Design review of a minibinder against the PLAT domain of human pancreatic lipase-related protein 2

Target PLAT domain: WRYKISVTLSGKEKVNGYIRIALYGSNENSKQYEIFKGSLKPDASHTCAIDVDFNVGKIQKVKFLWNKRGINLSEPKLGASQITVQSGEDGTEYNFCSSDTVEENVLQSLYPC

Starting binder, 69 residues: SGSMSPAELALFRYLVRKLRRLRRIARRNEEKARRRGQPPDQDEQQHNAEVLEQAADTAAAILALLAQQ

A model of the two together, with the target as the first chain:
């Protein structure tokens, strides 16, 4: 089951790292999938297609996670201001929003907007 | 000798702070599962495993840097 995911980042500074998304559906919740690895810039958008072994059903929320790479003594905060998910099965498009920014390794839930 | 340079001290402080943060994250995930009365979700299980891997990788990387001092 293919899903097309677009993530718009938020925050104040760029950092090298990666971002991951998990889909929370009415049928089943997915594992985390890596959407992008590289320079994480505030206000940039990243799009990735993922293949899930099952239909998650109606997508009710998503969880966002980011991590910095390497030894970096700074403690930046990043978030996902918007995440869109399009189901390849029926073309349904879901939108999720948040105003939060978080430290690395903190799961951020995003809800329908 | 018996003292650390400012750079070595900064790396050691970073390691301790990072490990404490990772421990807090793992405890929070465990507590959330306990409050729900259900096993952790698949992404939460993956996150806990990643937290342990990051702790080991961070410690190894910092020890390698300190060995170059």
């Amino acid at each position: 089951w293919r899903y097309k995911i677009s993530v718009t980042l938020s925050g104040k500074e760029k950092v090298n790292g990666y971002i991951r998304i998990a889909l929370y559906g009415s049928n089943e919740n997915s594992k985390q999938y890596e959407i992008f690895k590289g320079s994480l810039k505030p206000d940039a958008s990243h799009t990735c297609a993922i293949d899930v072994d099952f239909n998650v059903g109606k997508i009710q929320k998503v969880k966002f996670l980011w991590n910095k790479r390497g030894i970096n003594l700074s403690e930046p905060k990043l978030g996902a201001s918007q995440i869109t998910v399009q189901s390849g099965e029926d073309g349904t498009e879901y939108n999720f929003c948040s105003s939060d920014t978080v430290e690395e390794n903190v799961l951020q839930s995003l809800y329908p907007c | 000798s018996g003292s650390m340079s400012p750079a070595e001290l900064a790396l050691f402080r970073y390691l301790v702070r990072k490990l404490r943060r990772l421990r807090r994250i793992a405890r929070r995930n465990e507590e959330k599962a306990r409050r729900r009365g259900q096993p952790p979700d698949q992404d939460e299980q993956q996150h806990n495993a990643e937290v342990l891997e990051q702790a080991a990788d961070t410690a190894a990387a910092i020890l390698a840097l300190l060995a170059q001092q």

The site spans a strand surface bearing target Arg20, Tyr24, Lys63 and Leu65, and the loops around it. Binder helix 1 meets target Ile71 to Leu73 and an acidic patch of Glu75, Glu103 and Glu104. Helix 2 runs from target Lys31 and Gln32 past Leu65, Leu107 and Asn105, and the binder loop just before it touches target Tyr24. All structures and binding outcomes here are computed, not measured.

1. In the computational screen, Glu50Gln is predicted to strengthen binding slightly over the starting design. This helix 2 position gives up a salt bridge with target Arg20, and the glutamine only brushes target Arg20, Gln32 and Leu65. Elsewhere, binder Tyr14 gains a hydrogen bond to the target Asn72 backbone. The salt bridge appears dispensable, and this variant becomes the current lead.

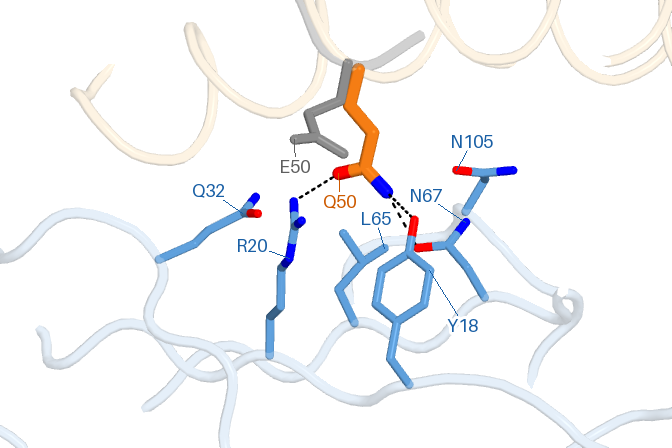
Glu50Gln near target Arg20, Gln32 and Leu65, with the old side chain gray, the new one orange and target residues blue. The close-ups each come from a single predicted structure, whose polar contacts are dashed; the description keeps to bonds found in a majority of the models.

2. After Lys18Arg and Gln50Asp, predicted affinity is lower. In the current lead, Lys18 on helix 1 forms a salt bridge with target Glu104. Arginine keeps that positive charge, while aspartate puts a short acid at position 50. The variant cannot be placed reliably on the target, so contacts do not show which mutation is responsible.

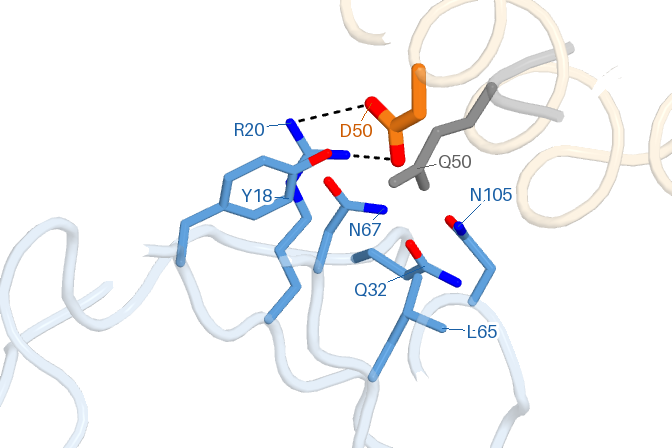
Gln50Asp beside target Arg20, Gln32 and Leu65.

3. When Arg21Lys goes into the binder, modelled affinity falls. From helix 1, Arg21 pairs with target Glu75, Glu103 and Glu104, whereas lysine reaches only Glu103. Binder Tyr14 also loses its hydrogen bonds to target Lys68 and Asn72. In this background, arginine's broad charged group may span the acidic patch better.

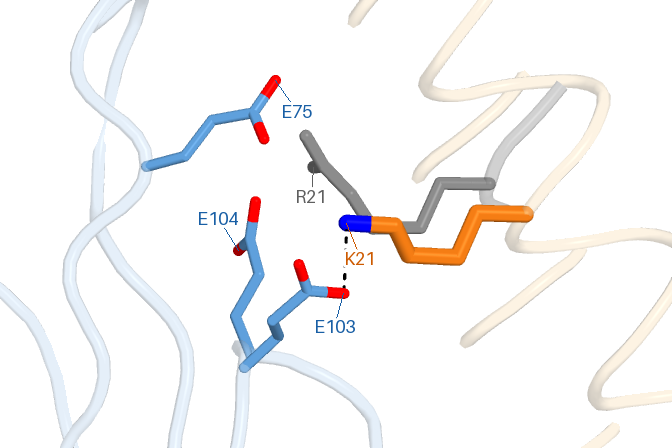
Arg21Lys with target Glu75, Glu103 and Glu104.

4. Grafting Asp41Glu onto the current lead greatly loosens its predicted grip. Asp41, in the binder loop, lies against target Tyr24 and hydrogen bonds to it. Glutamate carries the same charge one carbon farther out, which may upset that fit in this setting, but there is no dependable model of the complex to check.

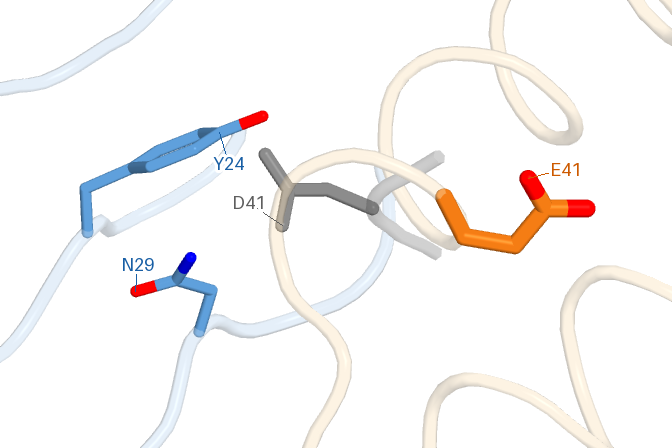
Asp41Glu next to target Tyr24 and Asn29.

5. Against the current lead, Ile25Thr with His47Trp is computed to be far worse. Ile25 on helix 1 rests on target Asn105, while His47 on helix 2 sits against target Leu65 and Leu107 and hydrogen bonds to the Asn105 backbone. No clear binding mode emerges for the variant. Tryptophan may be too bulky, though the smaller, more polar threonine could also contribute.

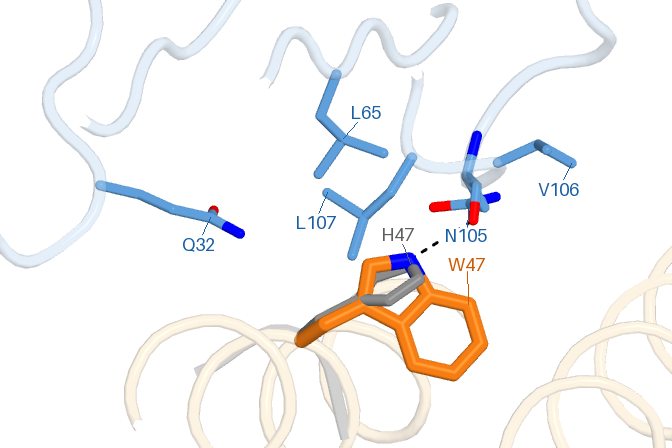
His47Trp among target Leu65, Asn105 and Leu107.

6. The screen predicts that Lys18Arg, Asp41Gln and Gln50Asp together weaken binding sharply. This is variant 2 with the loop aspartate also replaced, and again its placement is uncertain. The larger drop suggests that the contact between binder Asp41 and target Tyr24 matters to the current lead.

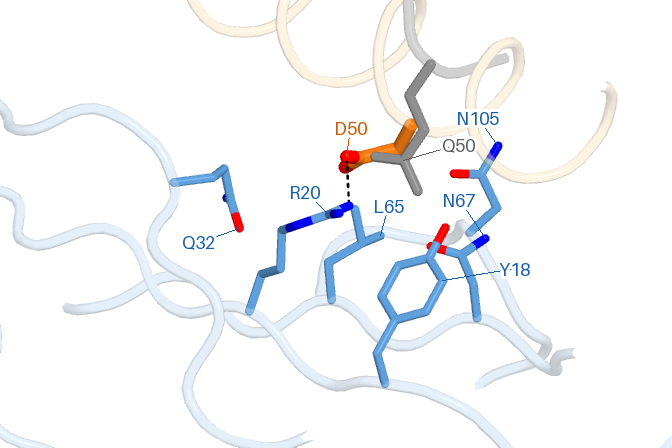
Gln50Asp with target Arg20, Gln32, Asn67 and Asn105.

7. After Ala10His, the expected affinity is much lower. Ala10 on helix 1 only grazes target Leu73. A histidine ring might crowd that loop or disturb the helix, but without a trustworthy bound structure the cause stays open.

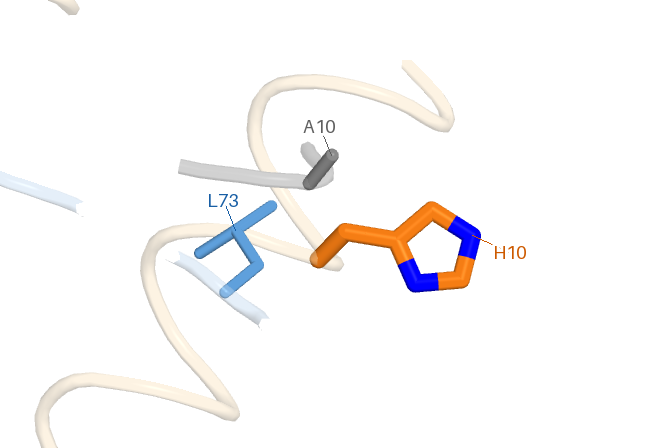
Ala10His beside target Leu73.

8. With Asp43Tyr and Ala61Tyr in helix 2, predicted affinity falls steeply. Binder Asp43 fits against target Ala22 and Tyr24, hydrogen bonding to Tyr24 and, through its own backbone, to target Gln32. Binder Ala61 touches target Ile71. The variant finds no convincing position, plausibly because one or both rings overfill a space suited to a small residue.

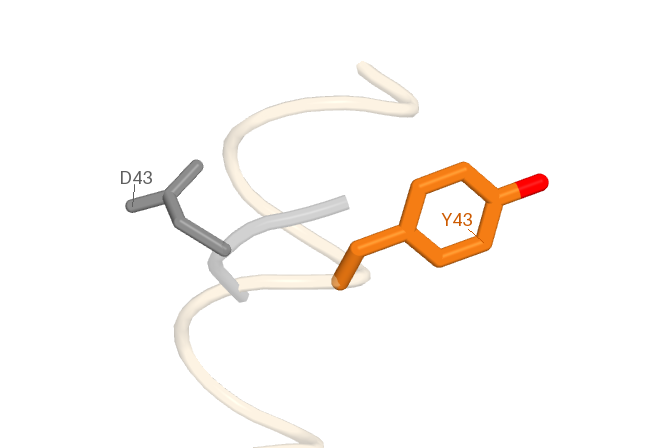
Asp43Tyr, with the old binder laid onto the new pose and no target residue close enough to draw.

9. Adding Arg17Ser, Gln42Thr and Gln50Leu to the current lead loosens its modelled grip. Ser17 loses arginine's salt bridge with target Glu75, and Thr42 loses glutamine's packing and backbone hydrogen bond at target Lys31. Leu50 does settle against target Arg20 and Leu65, but the binder shifts and its Asp41 no longer hydrogen bonds to target Tyr24. The new packing apparently cannot repay the polar losses.

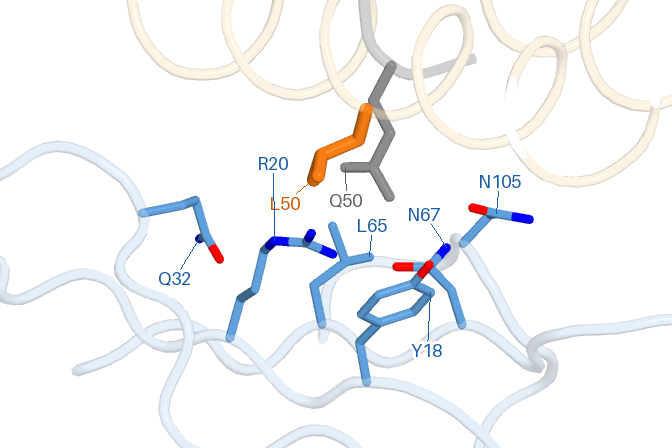
Gln50Leu near target Arg20, Gln32 and Leu65.

10. Compared with the current lead, Tyr14Trp plus Gln54Tyr is predicted to bind worse. Binder Tyr14 nestles against target Lys68 and Ile71 to Leu73, hydrogen bonding to Lys68 and the Asn72 backbone. Gln54 on helix 2 hydrogen bonds to target Asn67 and Asn105. Both mutations add bulk and change the polar groups, and with the bound arrangement unresolved, either could be at fault.

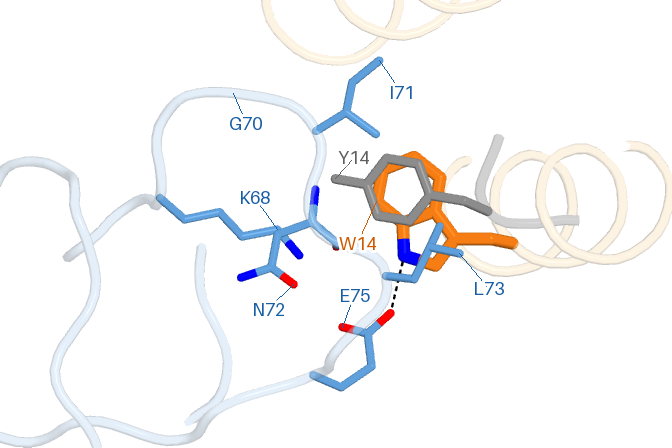
Tyr14Trp with target Lys68, Ile71, Asn72 and Leu73.

11. In the screen, Gln42Pro with His47Gln is predicted to strengthen binding. Pro42 trades a hydrogen bond to the target Lys31 backbone for packing along target Asn29, Ser30 and Lys31. Gln47 keeps histidine's contacts with target Asn105 and Leu107 but loses Leu65. Proline often suits the start of a helix and may steady helix 2, although this variant does not separate the mutations. Both carry forward into the new current lead.

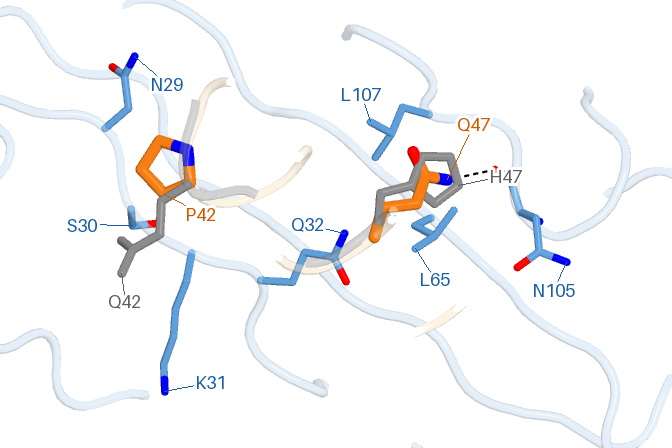
His47Gln and Gln42Pro with target Asn29, Ser30, Lys31, Leu65, Asn105 and Leu107.

12. After Arg21Lys, Asp41Glu and Gln47His, predicted affinity is much higher. Lys21 pairs with target Glu75 and Glu103, where arginine in variant 11 reaches only Glu103. Glu41 stays against target Tyr24 but moves its hydrogen bond to target Asn29, and His47 recovers target Leu65. Lys21 and Glu41 each do harm alone in variants 3 and 4, so their effect seems to depend on context, perhaps on Pro42 reshaping the adjacent loop. This variant becomes the current lead.

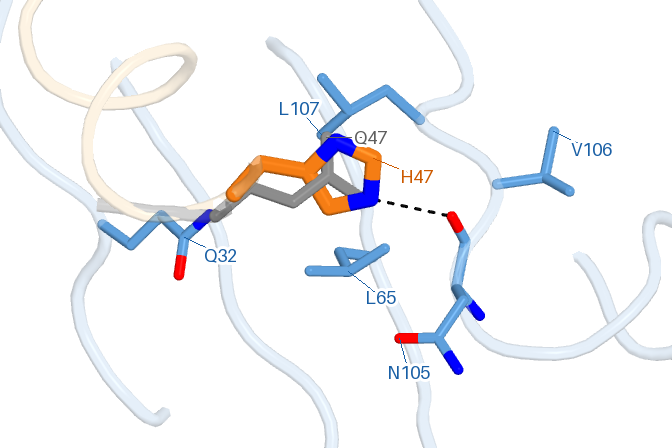
Gln47His beside target Leu65, Asn105 and Leu107.

13. When Lys21Arg, Glu41Asp and Gln50Glu go into the binder, computed affinity falls sharply. Arg21 loses target Glu75 but bonds to the Glu104 backbone, Asp41 hydrogen bonds to target Tyr24 and Asn29, and Glu50 swaps a hydrogen bond with target Gln32 for a salt bridge with target Arg20. These reasonable contacts do not explain so large a drop. The variant is simply the starting binder plus Pro42, which suggests that proline alone does not account for the gains.

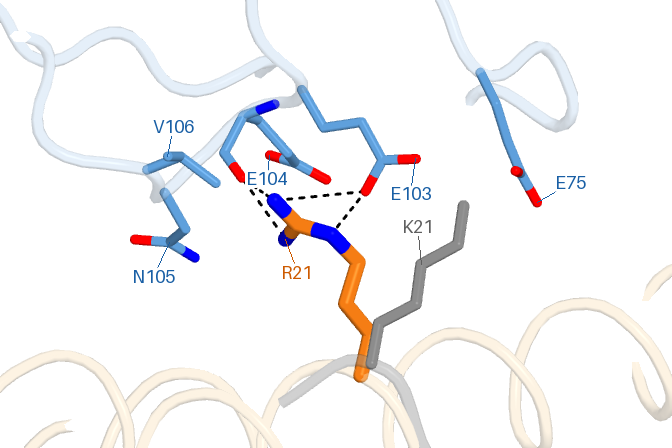
Lys21Arg with target Glu75, Glu103 and Glu104.

14. Grafting Glu41Ala and His47Asn onto the current lead weakens its predicted hold. Ala41 still touches target Tyr24 but cannot make the side-chain hydrogen bond to Asn29. Asn47 retains target Asn105 and Leu107 while losing Leu65. Farther off, binder Tyr14 loses its hydrogen bonds and Lys21 its bridge to target Glu103. Shorter reach at either mutated position could be the cause.

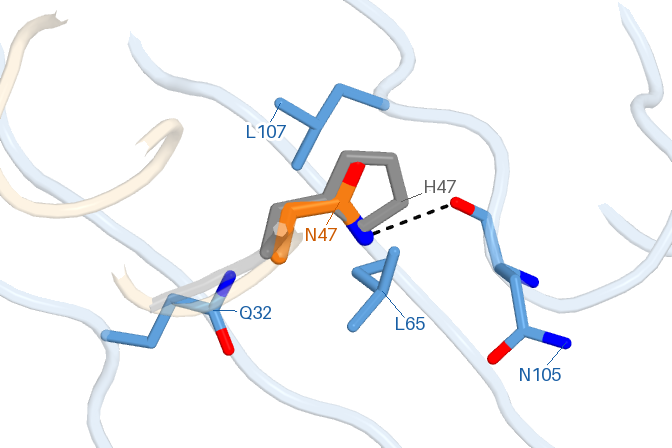
His47Asn near target Gln32, Leu65, Asn105 and Leu107.

15. Set against the current lead, Pro42Gln is computed to be far worse. Pro42 leans on target Lys31, and with glutamine restored the binder has no well-defined place on the target. This single mutation isolates proline's importance in this background. Since glutamine is tolerated in variant 1, proline's rigidity may matter chiefly alongside Glu41 and Lys21.

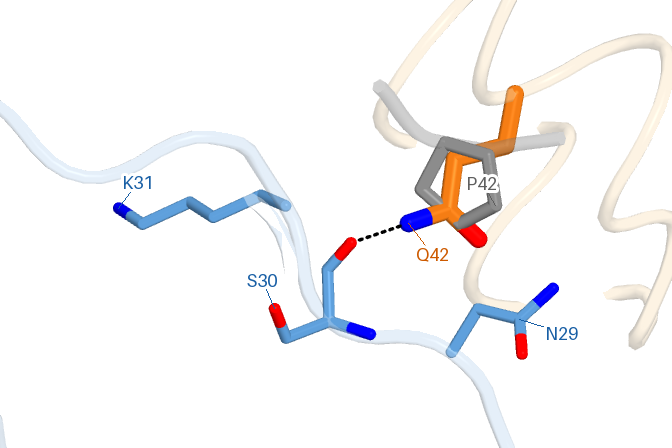
Pro42Gln beside target Asn29, Ser30 and Lys31.

16. The screen predicts that Gln69Asn leaves binding about the same. Neither amide makes a lasting contact with the target from the binder's C terminus, which probably explains the indifference. The current lead keeps Gln69.

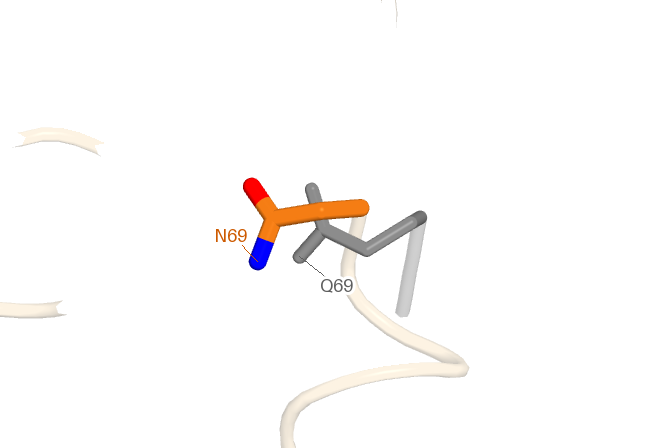
Gln69Asn, with no target residue near enough to draw.

17. After Ala10Glu and Glu41Leu, modelled affinity is much lower. Glu10 lies against target Leu73, and Leu41 keeps target Tyr24 but loses the hydrogen bond to Asn29. Binder Glu44 also loses its salt bridge with target Lys63, and Gln50 its hydrogen bond to target Gln32. A charge beside leucine and a nonpolar replacement in the loop are both plausible costs, and they cannot be told apart here.

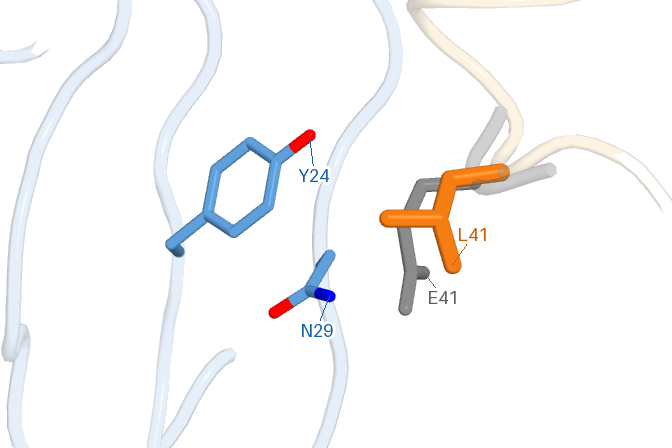
Glu41Leu next to target Tyr24 and Asn29.

The best design is variant 12, which carries Arg21Lys, Asp41Glu, Gln42Pro and Glu50Gln. It is predicted to bind far better than the start, and its interface is modelled with confidence.

Final binder: SGSMSPAELALFRYLVRKLRKLRRIARRNEEKARRRGQPPEPDEQQHNAQVLEQAADTAAAILALLAQQ

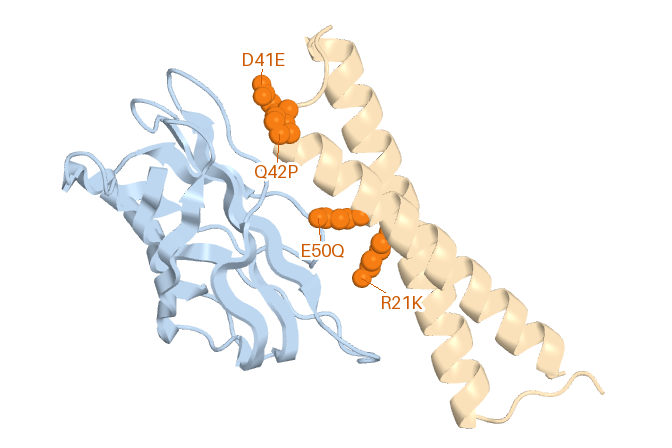
The final complex, with the target pale blue, the binder pale orange and side chains that differ from the start as orange spheres.

On helix 1, the predictions favor Tyr14, which hydrogen bonds to target Lys68 and Asn72 and rests on Leu73, with positive side chains at 17 and 21 facing target Glu75 and Glu103. Binder Ile25 supplies packing against target Asn105. At the entry to helix 2 they favor a long polar Glu41, reaching target Tyr24 and Asn29, followed by a rigid Pro42. These are best kept as a set with Lys21, because Glu41 and Lys21 fare poorly without the proline.

Along helix 2, the favored design has a compact Asp43 at target Tyr24, an acidic Glu44 at target Lys63, and His47, which reaches target Leu65 where glutamine and asparagine do not. Neutral glutamines at binder positions 46, 50 and 54 hydrogen bond to target Gln32 or Asn105. The predictions argue against enlarging binder Ala10, making position 41 nonpolar, removing the charge at 17, or placing larger aromatics at 14, 43, 47, 54 and 61. Apart from Ala10His, those cautions rest on combined mutations, so the cost of each alone remains uncertain.